Side-chain edits in a nanobody against a rice UspA domain-containing protein

Target, the UspA domain-containing protein of Oryza sativa subsp. japonica: MAGEGGAEEEKVYVAVGGEPERCLPTLRWALSYTPAGSTLVLLYVHRPDAMIPIFTGARVPVCVLKDEVINVHRQKERSIVQERLRIFTAECESKQVHTEVIIAENDSIGLGIVKLIEEHKIGTLIMGAGYYGQTS

Starting nanobody, numbered sequentially along the chain: QVQLVESGGGLVQAGGSLRLSCVVSGSTFNSGVMGWYRQAPGKQRELVAAIDFFGSTTYVDSVKGRFTISKDNAKKTVYLQMNSLKPEDTADYFCNLDSVLPSIGEVWGQGTQVTVSS

Structure prediction before any mutation:
Amino acid sequence: MAGEGGAEEEKVYVAVGGEPERCLPTLRWALSYTPAGSTLVLLYVHRPDAMIPIFTGARVPVCVLKDEVINVHRQKERSIVQERLRIFTAECESKQVHTEVIIAENDSIGLGIVKLIEEHKIGTLIMGAGYYGQTS
Amino acid sequence: QVQLVESGGGLVQAGGSLRLSCVVSGSTFNSGVMGWYRQAPGKQRELVAAIDFFGSTTYVDSVKGRFTISKDNAKKTVYLQMNSLKPEDTADYFCNLDSVLPSIGEVWGQGTQVTVSS
């Protein structure tokens, strides 16, 4: 019985990758699930927009745009990600849960999640029912 | 606690090159936007270059084409390669982390001096 009291460090992994209103309920559930002394790890995979609005209001593929136009849009996208992450991390730390973030970018959210699972050897990942596959 | 330690500053002749390094202690590397700022005597601290957690970079106009920011996640290090240095680049250079974790917030290094002689 050498492992009787041998609880290994536990991390609770939660994917959050959308708007706070949609993701906060899942995050709050995961926080209530997180044992005292455990770390909650937020996974965020950002999918860069493949279609970007131009001055006419039409959305066009990035492949026909100048780098300058693309870069401005990417900066806006990434500012939104940063703001969302601050909302999520504030929620976690308001509950006094030790929090880490793992942030990635991928053209496919599902592939991005799989890559993070493999890279970080994640055994269990909490995701909301509508976490992805809802992107248009 | 998170600490940023800069190195690589020094005295160099105009036209020369230096590479600054910023080592991040702790497990919070890549938890936010990192950057290099500089402050010349009697002036306000100004952004030089920034790199976000996706690897996207931003530069102030005066250094575009001459300076390159990069990072090495394995070494928890952010670099600033400074080429074609000018006397106007003389300043204290500071590493910055603007973390998305509230308990960390914004962190500064102690700075490394770069002096470019004519």

All structures and changes in binding described here were computed, and none was measured.

Variant 1. According to the prediction, F54→W in CDR2 made the binder worse at holding the target, and the starting design remained the baseline. F54 lay against target H46, R78, V81, I103, A104 and E105, a patch spanning helix and strands. Tryptophan kept these neighbours and added a hydrogen bond to the A104 backbone, while binder D52 gained a salt bridge with target R78. These apparent gains did not explain the decline.

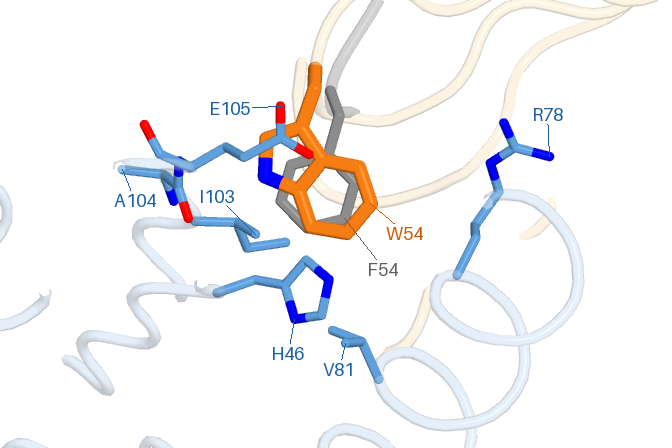
F54→W beside target H46, R78, V81 and I103, with the old side chain gray, the new one orange and target residues blue. Each close-up shows one of several predicted models, with close polar atoms joined by dashes; the text follows the consensus of the predictions, so the two can differ.

Variant 2. Relative to the baseline, V100→P in CDR3 gave a far poorer predicted binder and was dropped. Valine had touched target L85, R86 and V101 and formed a backbone hydrogen bond to target T89. The variant could not be placed reliably on the target. Proline restricts backbone geometry, so it may have disfavored the loop shape needed here.

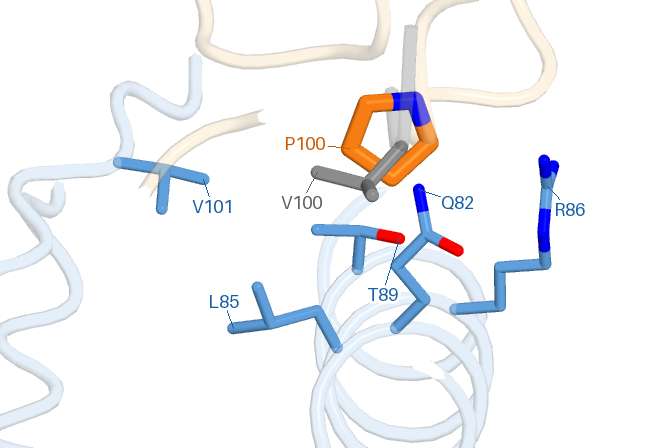
V100→P with target L85, R86, T89 and V101.

Variant 3. When F53→V/F54→Y/S56→Q/T58→D was introduced into CDR2, predicted binding declined sharply, and the baseline stood. F53 had rested on target Q82, L85 and I103, F54 had covered its broad patch, S56 had hydrogen-bonded to target R78, and T58 had grazed target Q75. No dependable bound arrangement emerged, and the loss could not be assigned to any one edit.

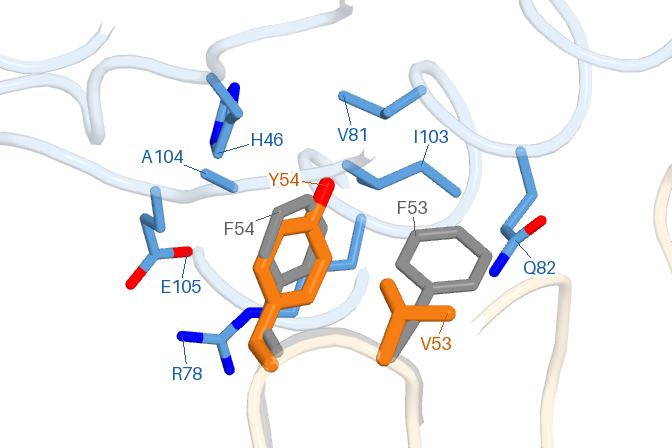
F54→Y and F53→V with target H46, R78, V81, Q82 and I103.

Variant 4. For L101→F in CDR3, the modelled interface bound better, and this variant became the baseline. Leucine had contacted target T89 and T99. Phenylalanine kept both and reached target E100 and V101, suggesting that the larger, flat ring covered the strand more fully. Elsewhere, binder D52 gained a salt bridge with target R78 and F53 traded target L85 for V81, while binder V100 and P102 lost contact with target R86 and E93, respectively.

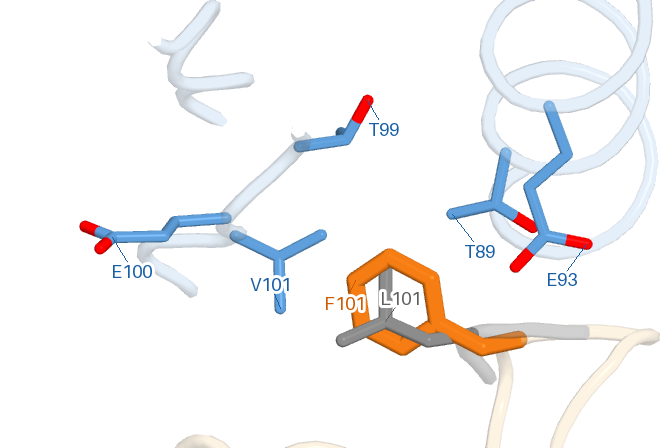
L101→F with target T89, T99, E100 and V101.

Variant 5. The prediction was that S103→H in CDR3 weakened the binder's hold, so the baseline kept serine. S103 had hydrogen-bonded to target E93 through both backbone and side chain. Histidine kept a side-chain bond and, along with binder P102, leaned against E93, but the backbone bond disappeared. The added packing apparently did not make up for it.

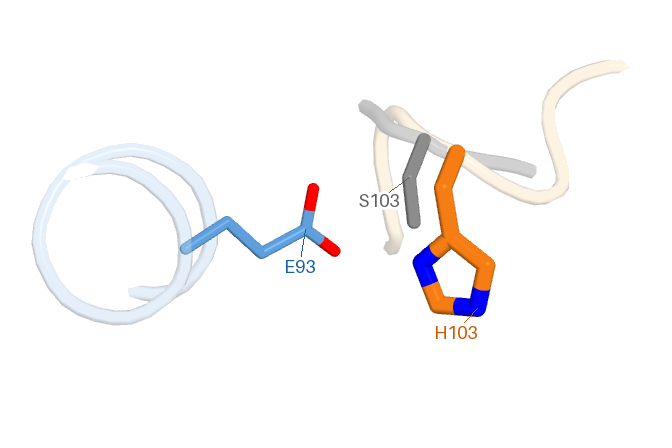
S103→H beside target E93.

Variant 6. Compared with the baseline, M34→T/F53→L/V100→Y/S103→H made a better predicted binder, and all four edits were carried forward. Position 34 in CDR1 had no lasting target contact before or after. L53 kept the phenylalanine's contacts with target V81, Q82 and I103, but not R78. Y100 retained target L85 and the backbone bond to T89 while extending to target Q82, R86 and V101. This time H103 packed against target E93 with both hydrogen bonds intact. Binder D98 also gained a backbone bond to target Q82, although F101 lost target E100 and V101. Tyrosine's wider reach plausibly helped, but this comparison isolated no single edit.

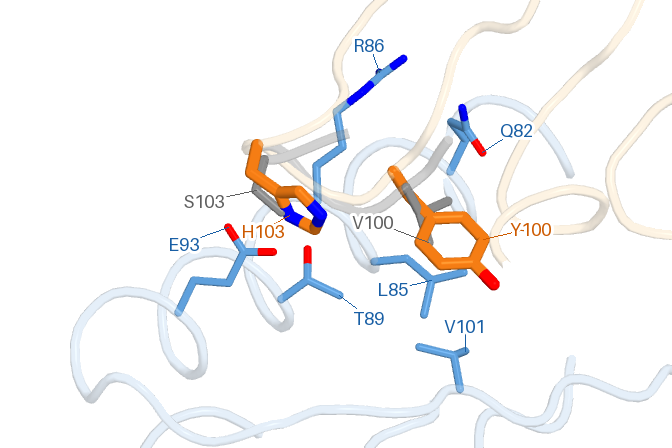
V100→Y and S103→H with target Q82, L85, R86, T89 and E93.

Variant 7. When the reversal L53→F was introduced, computed binding declined, and leucine stayed. Both side chains touched target V81, Q82 and I103, and binder Y100 and F101 even gained contacts, so the contacts offered no clear cause. The reversal did show that leucine was preferred to phenylalanine in this background.

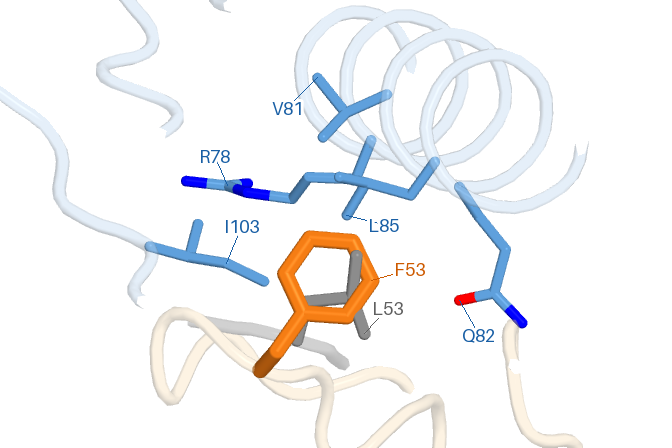
L53→F with target V81, Q82 and I103.

Variant 8. With L53→E, the interface was predicted to bind far worse, and the edit was discarded. Glutamate hydrogen-bonded to target Q82 and still touched I103, but lost V81. Placing a charge beside nonpolar side chains probably cost more in lost hydration than the hydrogen bond returned.

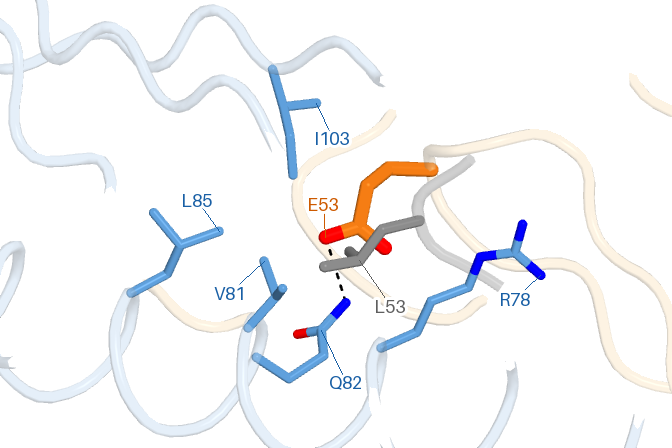
L53→E with target V81, Q82, L85 and I103.

Variant 9. By the prediction, D52→N in CDR2 made the binder much worse at holding the target, and aspartate was retained. D52 had formed a salt bridge with target R78, whereas the variant had no trustworthy placement. Asparagine is nearly the same size but neutral, which pointed to the negative charge as the important feature.

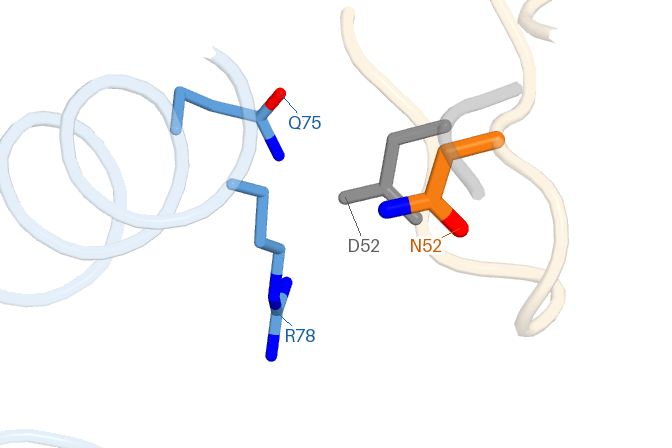
D52→N laid onto the earlier design's pose, near target Q75 and R78.

Variant 10. Against the baseline, L53→I/F54→P/Y100→F/F101→Y produced a far poorer predicted binder and was set aside. The nanobody sat differently on the target. I53 and P54 gathered at target E105, while F100 left target L85, R86 and T89 for much of the patch that F54 had occupied. Y101 moved from target T89 and T99 to I103 and the backbone of target V101. Although three edits were chemically conservative, the set as a whole rearranged the interface.

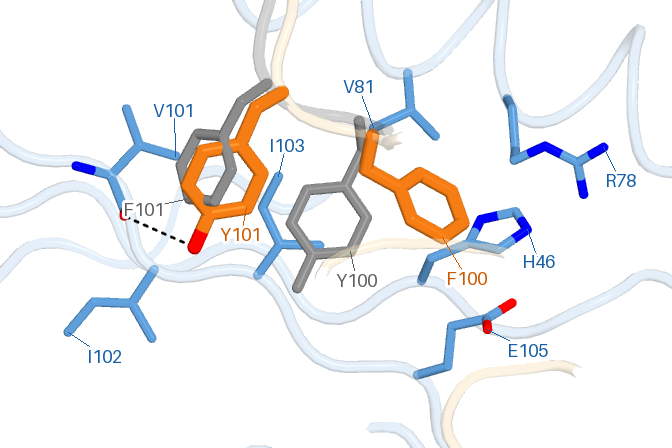
Y100→F and F101→Y, with the old binder laid onto the new pose, near target H46, R78, V81, V101 and I103.

Variant 11. When D52→F was introduced, expected binding fell steeply, leaving the baseline unchanged. No convincing complex was obtained. An aromatic ring can stack against arginine, but it evidently could not stand in for the salt bridge to target R78. As with asparagine, the missing charge was the likely cause.

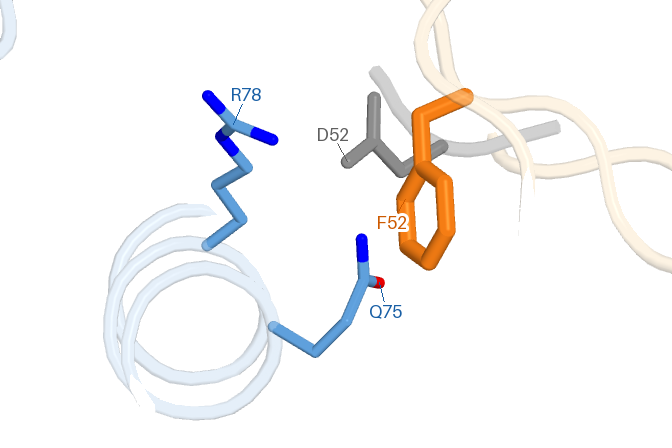
D52→F laid onto the earlier design's pose, near target Q75 and R78.

Variant 12. For G32→L/S99→L/P102→F/H103→K, spanning CDR1 and CDR3, modelled binding was far worse, and no edit was kept. G32 had only brushed target Q82, and S99 had brushed Q82 and R86. P102 had rested on target T89, A90 and E93, with H103 bonded to E93. The variant's position on the target was uncertain. Added bulk or an altered loop shape could have been responsible, but the effects were inseparable.

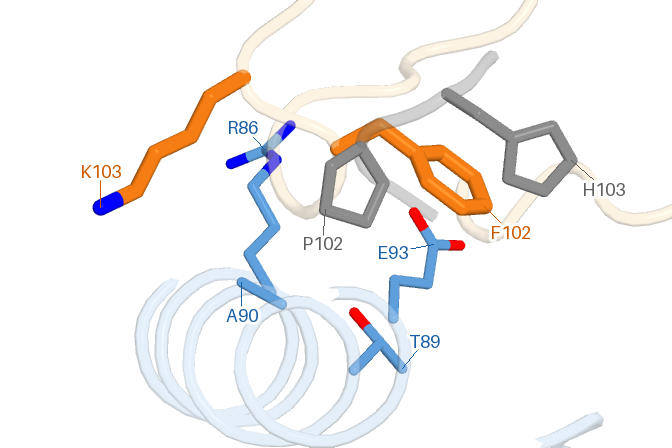
P102→F and H103→K laid onto the earlier design's pose, with target R86, T89, A90 and E93.

Variant 13. According to the prediction, Y100→P greatly loosened the binder's hold, so tyrosine stayed. Proline kept target L85, R86 and the backbone bond to T89, but did not reach target Q82 or V101. Binder D98 also lost its bond to target Q82, and L53 lost target V81. Since the T89 bond survived, reduced coverage and a constrained loop were likelier explanations for proline's repeated poor showing here.

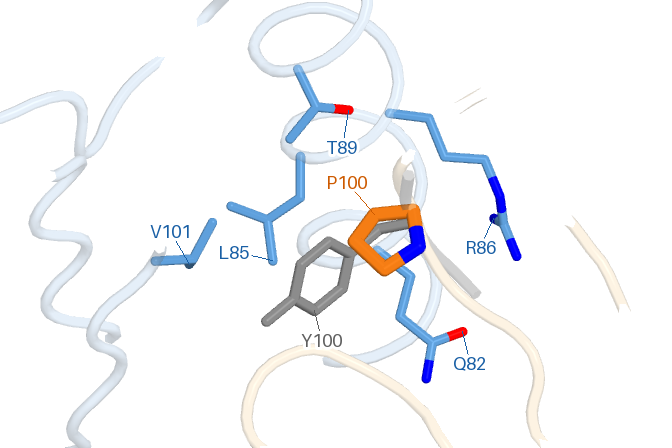
Y100→P with target Q82, L85, R86, T89 and V101.

Variant 14. Relative to the baseline, S56→G in CDR2 made a better predicted binder and was adopted. Serine had hydrogen-bonded to target R78, which glycine hardly touched. Binder D52 now packed against R78, F101 regained target V101, and L53 lost target I103. Removing the side chain may have let D52 and the arginine settle together, or allowed a more relaxed loop backbone.

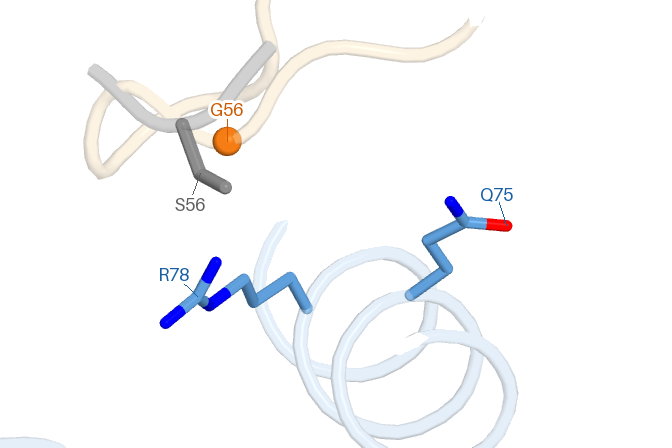
S56→G with target Q75 and R78.

Variant 15. When G56→D/D98→L/S99→A/Y100→T was introduced, predicted binding dropped heavily, and the baseline held. D56 gained a salt bridge with target R78, but L98 lost both the bridge to target R86 and the backbone bond to Q82. A99 made no persistent contact, and T100 replaced tyrosine's broad packing with a hydrogen bond to target Q82. The binder shifted, bringing F101 onto target L85 and R86. The new charge pair apparently could not offset the losses in CDR3.

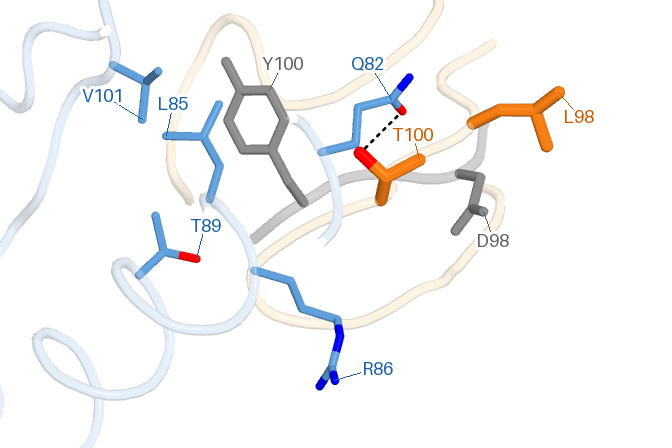
Y100→T and D98→L with target Q82, L85, R86 and T89.

Variant 16. For Y100→L, the computed interface bound far worse, and the edit was rejected. Leucine preserved contact with target Q82, L85 and V101 and the backbone bond to T89, but lost R86. Binder D98 lost its bond to target Q82, and D52 and L53 lost packing on target R78 and V81, respectively. Hydrophobicity alone seemed insufficient, perhaps because tyrosine's ring both lay against R86 and supported neighbouring contacts.

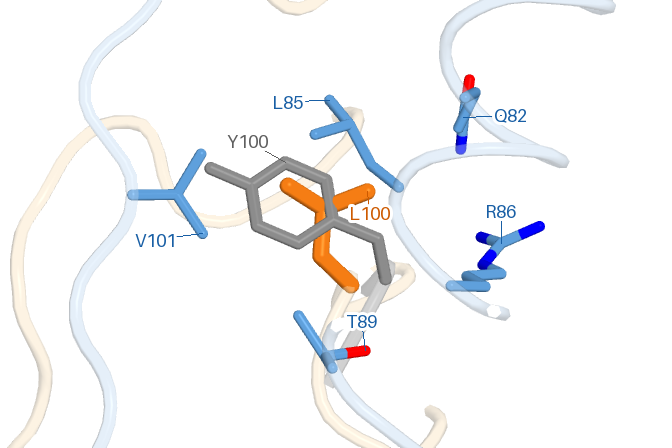
Y100→L with target Q82, L85, R86, T89 and V101.

The best design was variant 14, which carried M34→T/F53→L/S56→G/V100→Y/L101→F/S103→H. It was predicted to bind far better than the start, with a confidently modelled interface.

Final sequence: QVQLVESGGGLVQAGGSLRLSCVVSGSTFNSGVTGWYRQAPGKQRELVAAIDLFGGTTYVDSVKGRFTISKDNAKKTVYLQMNSLKPEDTADYFCNLDSYFPHIGEVWGQGTQVTVSS

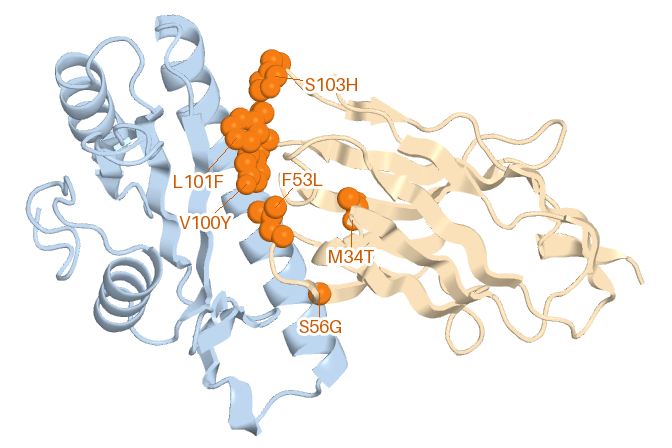
The whole final complex, with the target pale blue, the binder pale orange and side chains that differ from the start as orange spheres.

The predictions favored a binder that covered the target's helix and adjoining strands with nonpolar and aromatic side chains, flanked by charge pairs. In CDR2, they favored a negative charge at 52 facing target R78, leucine at 53 against target V81 and Q82, phenylalanine at 54 over the patch around target H46 and I103, and glycine over serine at 56. In CDR3, they favored tyrosine at 100 across target Q82, L85 and R86, and phenylalanine at 101 between target T89 and the strand. Binder D98 paired with target R86, and P102 and H103 met target E93, but their individual benefits were not established, and histidine introduced alone was unfavorable.

The predictions argued against removing the charge at binder position 52, placing glutamate or phenylalanine at 53, enlarging 54 to tryptophan, or using proline or leucine at 100. Extra hydrogen bonds were an unreliable guide, since predicted binding fell when one was added at 53 or 54 and rose when one was given up at 56.